The target is 2,3-bisphosphoglycerate-dependent phosphoglycerate mutase, the glycolytic enzyme that interconverts 3- and 2-phosphoglycerate.

Target sequence: MPILVIVRHGQSEWNLKNLFTGWSDVELTPTGEHEAEYAGIVLRPYHFDIAFTSVLKRAIHTLSIILNQTGATIPIIENEALNERNYGDLQGLNKAEVGEKYGAQQLIAWRRSYTEVPPGGESLENTCQRVIPYYQEKIEPELKDGRNVLIVAHGNSLRALMMHLEKISPEDIAHVDLATGAPRLYEFSSKLDLNSVSYIKLPETPLDVSTLL

The starting design is a helical minibinder of 66 residues: MKTEKQKKYLKLAREYLKSIGQDPDDEGRVATMAVILSMTDEQFKKYYGEDHPLRKEYLEFLEKRK

The site on the target includes a helix bearing H34, Y38 and I41, a patch around R8, N15 and T180, and the C-terminal stretch from L202 to L213. All structures here are computed, so every effect on binding is a prediction rather than a measurement.

K5->W/K46->Y appears, in the prediction, severely detrimental to binding. In the starting design, binder K5 in the first helix rests against target P206, while K46 in the third helix forms a salt bridge with target E204. With both lysines made aromatic, no reliable bound arrangement emerges. The lost charge or the added bulk could be responsible, and the starting design remains the running best.

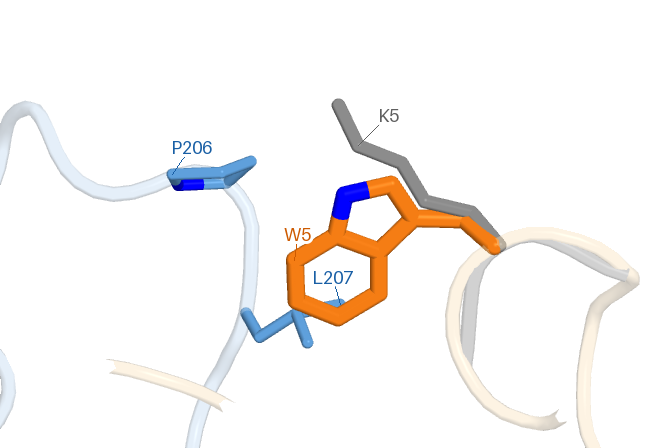
K5->W overlaid on the earlier design's pose near target P206 and L207, with the old side chain gray, the new one orange and target residues blue. The close-ups each come from a single predicted structure, whose polar contacts are dashed; some don't hold up in repeat predictions, and the text doesn't count them.

The Y48->F mutant is predicted to bind about as well as the running best. Binder Y48, in the third helix, lies against target Y38 and I41, and phenylalanine keeps those contacts. The ring therefore seems to matter more than its hydroxyl. The substitution is not adopted.

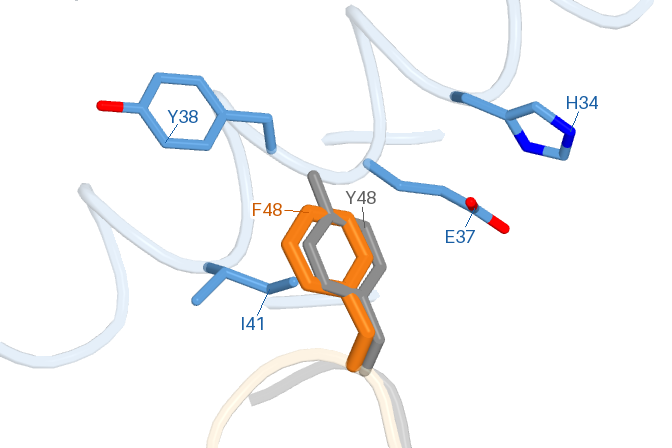
Y48->F among target H34, E37, Y38 and I41.

The expectation is that Y9->L/E27->A leaves binding essentially unchanged. Leucine at binder position 9 only grazes target L207, which the tyrosine contacts well, while alanine at position 27 still touches target D177. Binder I20 and S38 also lose their packing against the target. Removing an acid beside D177 may offset these losses, or the contacts may contribute little. Neither substitution is kept.

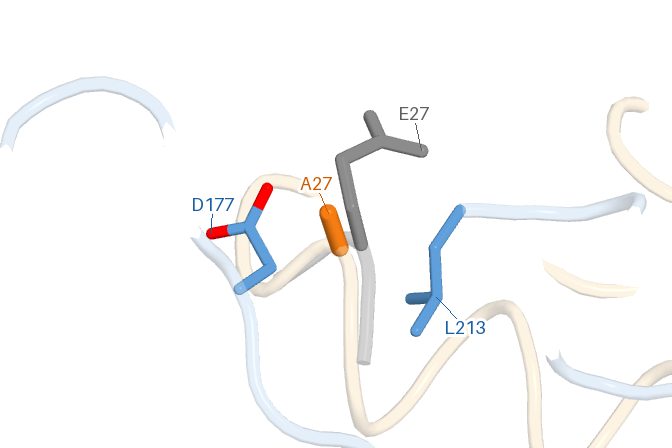
E27->A beside target D177 and L213.

The binder bearing L10->F/P53->I underperforms the running best in predicted binding. Binder position 10 meets target L212 with either side chain, and position 53, in the fourth helix, hardly reaches target H34 in either form. Binder S38 loses touch with target P206, but the contacts offer no clear explanation, and the pair is dropped.

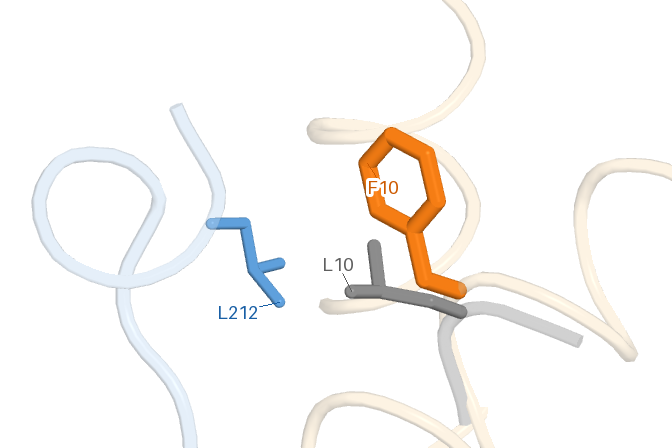
L10->F next to target L212.

The L10->I/E27->L mutant is expected to associate with the target more readily than the running best. Binder I10 preserves the contact with target L212. In the second helix, binder position 27 changes partners: the glutamate lies against target D177, acid against acid, whereas leucine settles on target L213, a natural hydrophobic pairing.

Nearby, binder G28 gains a backbone-to-backbone hydrogen bond with target T180, and binder D25 gains a salt bridge with target R111. In exchange, binder D26 approaches the like-charged target D177, I20 leaves target T31, and R29 loses its contact with target Q11 and its hydrogen bond to N15. The leucine pairing is a plausible source of the gain, though neither substitution is tested alone. Both are carried forward.

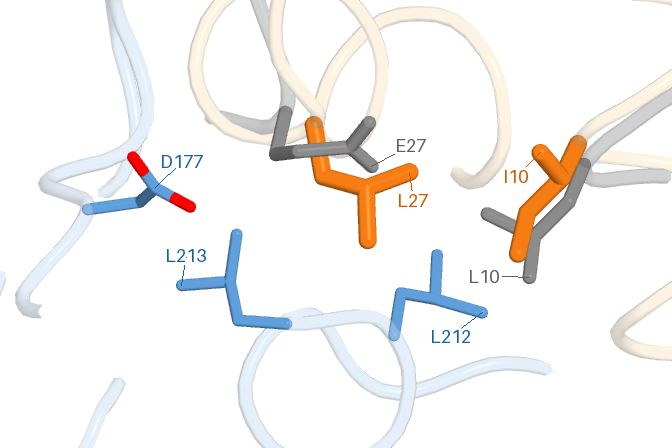
E27->L and L10->I with target D177, L212 and L213.

For Y9->R/Y48->R, the computed effect on binding is strongly unfavorable. In the running best, binder Y9 covers target L207, while Y48 lies against target E37, Y38 and I41 and hydrogen-bonds to the backbone of H34. The mutant has no dependable docked position and is discarded. Charged arginines are probably poor replacements for rings on these largely nonpolar surfaces.

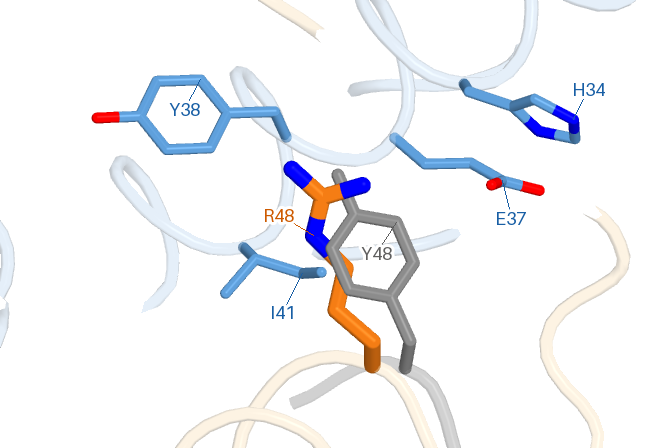
Y48->R overlaid on the earlier design's pose, with target H34, E37, Y38 and I41.

Q22->L/G28->S appears highly detrimental to modeled binding. Binder Q22, in a loop, hydrogen-bonds to target Q11 and touches L16, and binder G28 meets target T180 backbone to backbone. The mutant cannot be placed on the target with confidence. Leucine lacks glutamine's amide, and serine may crowd the close approach that glycine allows, so either could be at fault. Both original residues stay.

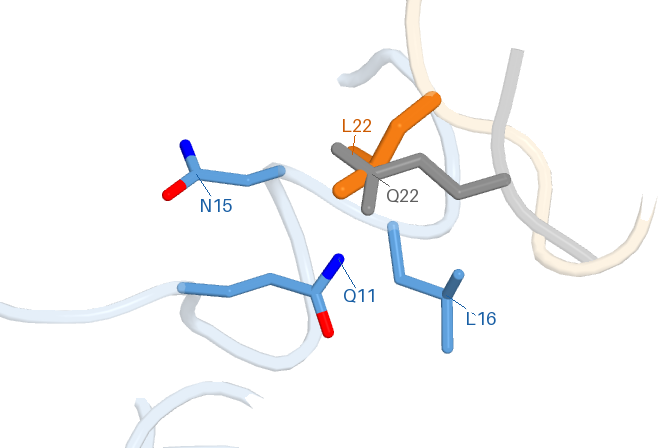
Q22->L near target Q11, N15 and L16.

The S38->Y mutant is expected to bind less tightly than the running best. This binder serine, at the end of the second helix, sits against target L207, whereas the tyrosine only brushes target P206. The bridge from binder D25 to target R111 disappears, as does the contact of binder Y48 with target Y38. Perhaps the ring cannot fit where serine does and shifts the binder. Serine is retained.

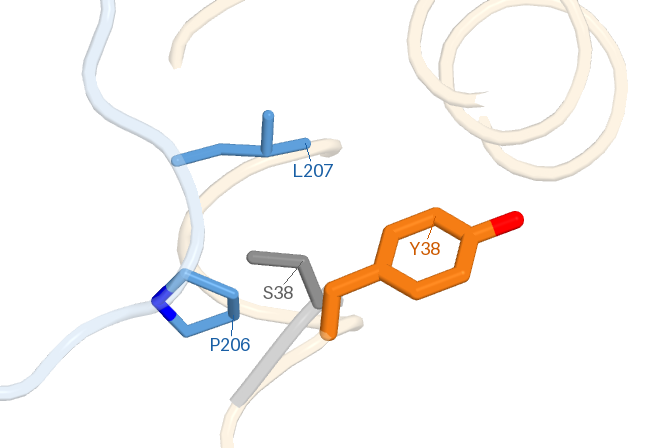
Binder S38->Y beside target P206 and L207.

The prediction is that G21->F weakens binding greatly. This binder loop position scarcely touches target L16 before or after, so the contacts do not explain the result. Glycine can adopt backbone angles that other residues find costly, and the loop may depend on that freedom. The running best stands.

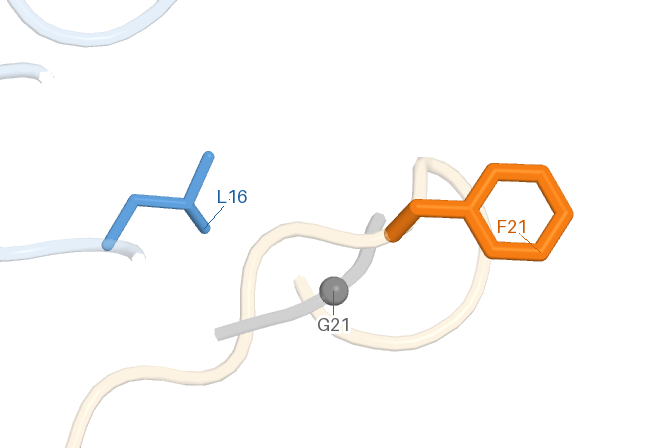
G21->F near target L16.

The binder bearing Y48->F, now on the I10/L27 background, outperforms the running best in predicted binding. Phenylalanine keeps the packing against target Y38 and I41 but gives up the contact with target E37 and the hydrogen bond to the H34 backbone. A partly buried hydroxyl can cost more in lost hydration than its hydrogen bond repays. That might explain why the same substitution is neutral in the starting design, where the tyrosine makes no such bond and may sit differently. F48 is carried forward, a reminder that a substitution's effect depends on its background.

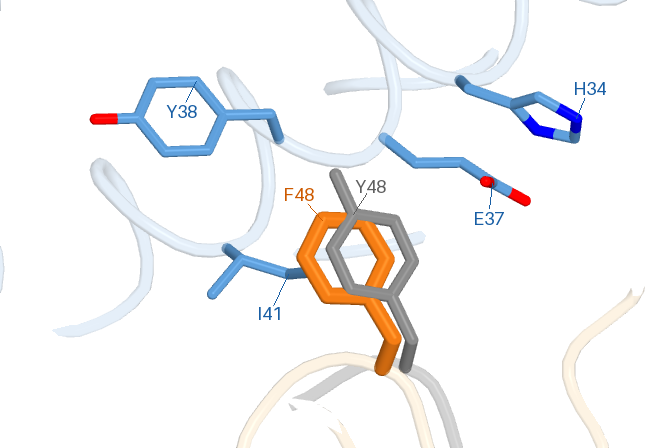
Y48->F with target H34, E37, Y38 and I41.

The Y47->W/L54->H mutant is modeled as associating far less readily than the running best. Binder Y47 lies against target I41 and L202 and hydrogen-bonds to the backbone of P203. Tryptophan touches the same residues without that bond. At binder position 54, the more polar histidine still meets target H34. Elsewhere, binder D25 loses salt bridges to target K95 and R111, although binder R29 gains one with target E35. The missing hydrogen bond is a reasonable suspect, but the two substitutions cannot be separated, and neither is kept.

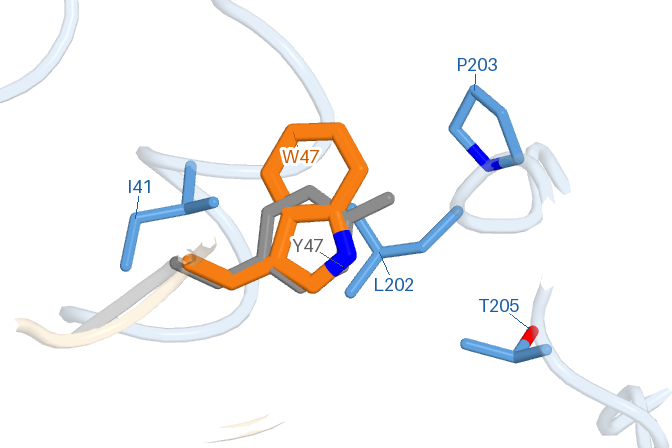
Y47->W among target I41, L202, P203 and T205.

For V35->M, the call on predicted binding is very unfavorable. Binder V35, in the second helix, nestles among target Y38, L207, D208 and V209. Methionine keeps these contacts except D208. Binder D25 again loses its salt bridges, while binder D23 pairs with target R111. A compact, branched side chain seems to suit this hollow, and a longer one may push the binder out of position. Valine stays.

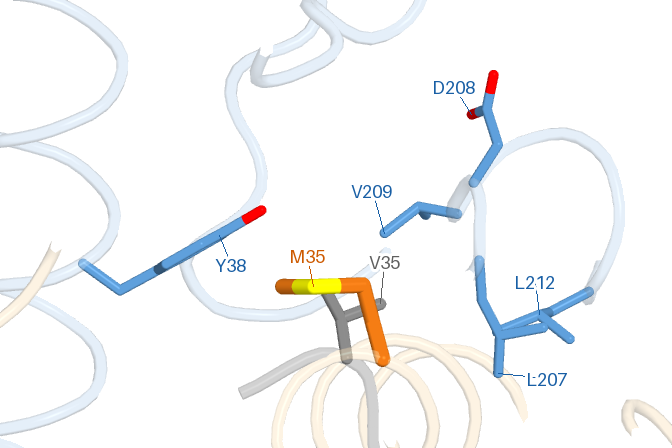
V35->M surrounded by target Y38, L207, D208, V209 and L212.

R29->K/I36->V appears strongly detrimental to computed binding. Binder R29 touches target N15 but sits close to the positive charges of target R8 and K95. Lysine keeps the charge, loses N15 and only skims target R8 and T180. Shortening binder I36 to valine removes its packing against target Y38, and the salt bridges of binder D25 go too. The pair seems to surrender packing while leaving a cation in a basic patch, and it is rejected.

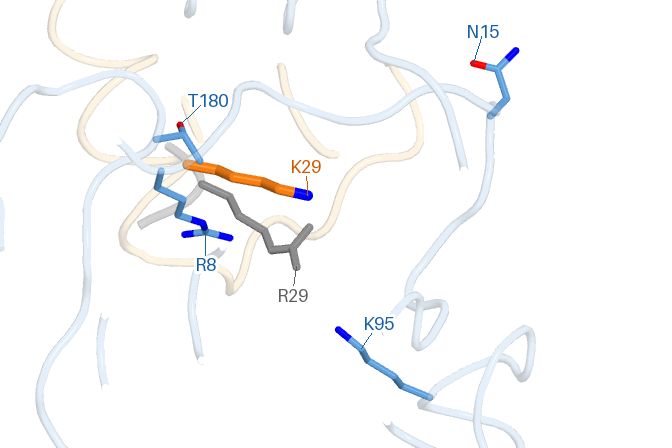
R29->K near target R8, N15, K95 and T180.

The D26->L/R29->Y mutant is predicted to bind more tightly than the running best. Each substitution removes a like-charge encounter: binder D26 with target D177, and binder R29 with target R8 and K95. The new L26 makes only glancing contact with target R111, but Y29 hydrogen-bonds to target R8 and N15 and packs against both, as well as T180.

Binder T32, M39 and Y47 also gain contacts with target E35, T205 and R44, respectively. The salt bridges of binder D25 are lost here too, so their loss alone is unlikely to explain the earlier setbacks. Relief of repulsion is a likely contributor to the gain, and both substitutions enter the running best.

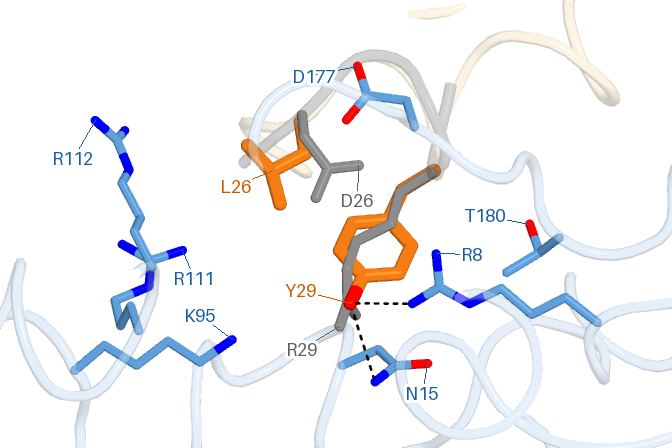
R29->Y and D26->L with target R8, N15, K95, R111, D177 and T180.

V35->R is expected to weaken binding sharply. The arginine still reaches target Y38 and V209 but loses L207. The disturbance extends along the binder's second helix, where G28 loses its hydrogen bond to target T180, and Y29 its bond to target N15 and its packing on R8. Since uncharged methionine also fares badly here, excess length is probably a problem apart from charge. Valine is again retained.

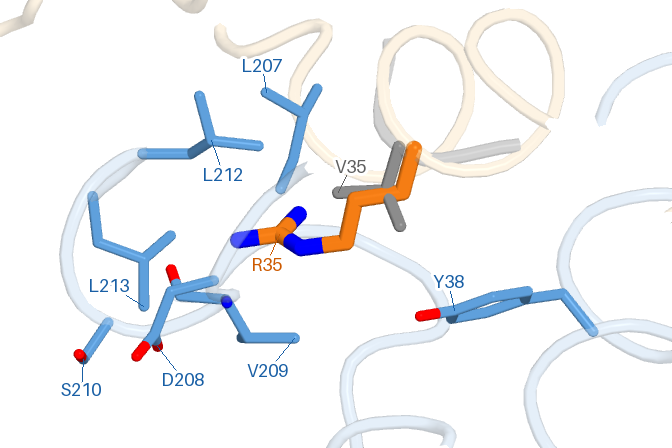
V35->R among target Y38, L207, D208, V209 and L212.

The binder bearing K5->I/Q22->F falls far short of the running best in predicted binding. Binder K5 rests on target P206, and Q22 now hydrogen-bonds to target Q11 and T31 while touching L16. No trustworthy complex is obtained, and the mutant is set aside. Hydrophobic replacements have now fared badly twice at each position, though always alongside another substitution. Losing the glutamine's hydrogen bonds is one plausible cause.

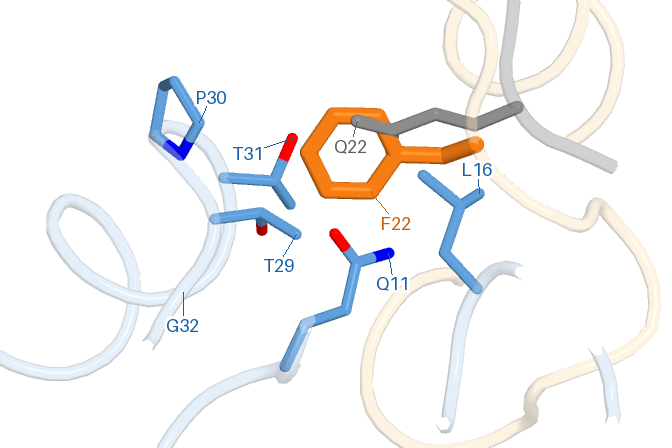
Q22->F overlaid on the earlier design's pose, near target Q11, L16 and T31.

The Y29->D mutant is predicted to associate about as readily as the running best. Aspartate trades the binder tyrosine's hydrogen bonds and packing for a salt bridge with target R8. That such different side chains serve equally suggests that this position needs a partner compatible with R8 more than it needs a ring. Tyrosine is kept.

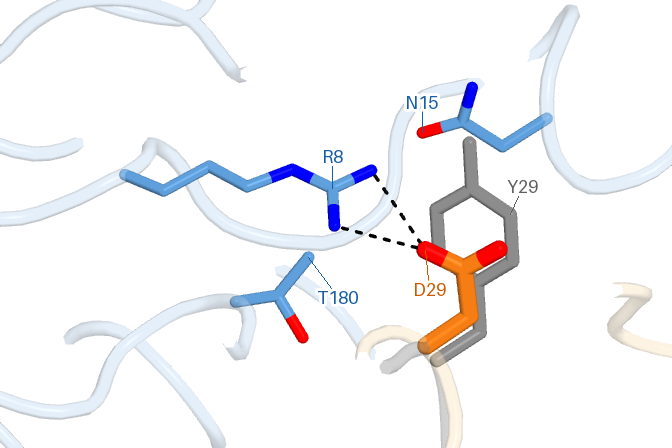
Y29->D beside target R8, N15 and T180.

The best design overall carries L10->I/D26->L/E27->L/R29->Y/Y48->F. It is predicted to bind far better than the starting design, and its interface is modeled with confidence.

Final sequence: MKTEKQKKYIKLAREYLKSIGQDPDLLGYVATMAVILSMTDEQFKKYFGEDHPLRKEYLEFLEKRK

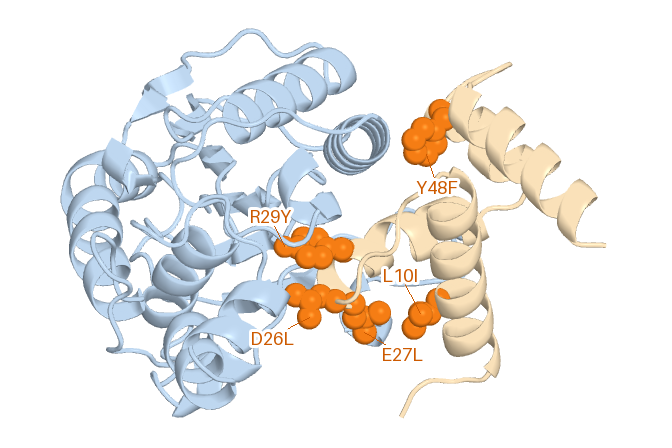
The whole final complex, with the target pale blue, the binder pale orange and the side chains that differ from the start as orange spheres.

The predictions favor a binder that fits closely against the target's nonpolar surfaces. Binder position 35 suits a compact valine among target Y38, L207 and V209, with I36 also resting on Y38. Position 48 suits an aromatic ring against target Y38 and I41, preferably phenylalanine in the improved background, beside a Y47 that hydrogen-bonds to the target backbone. Aliphatic residues at binder positions 10 and 27, favored as a pair, cover target L212 and L213.

On the polar side, the predictions favor tyrosine or aspartate at binder position 29, facing target R8, together with an uncharged residue at 26. They also support keeping binder Q22 for its hydrogen bonds and G28 for its approach to target T180, though that evidence comes from paired substitutions. They disfavor long side chains at binder position 35, bulky rings in place of G21 or S38, and, by inference, like charges near target R8, K95 or D177.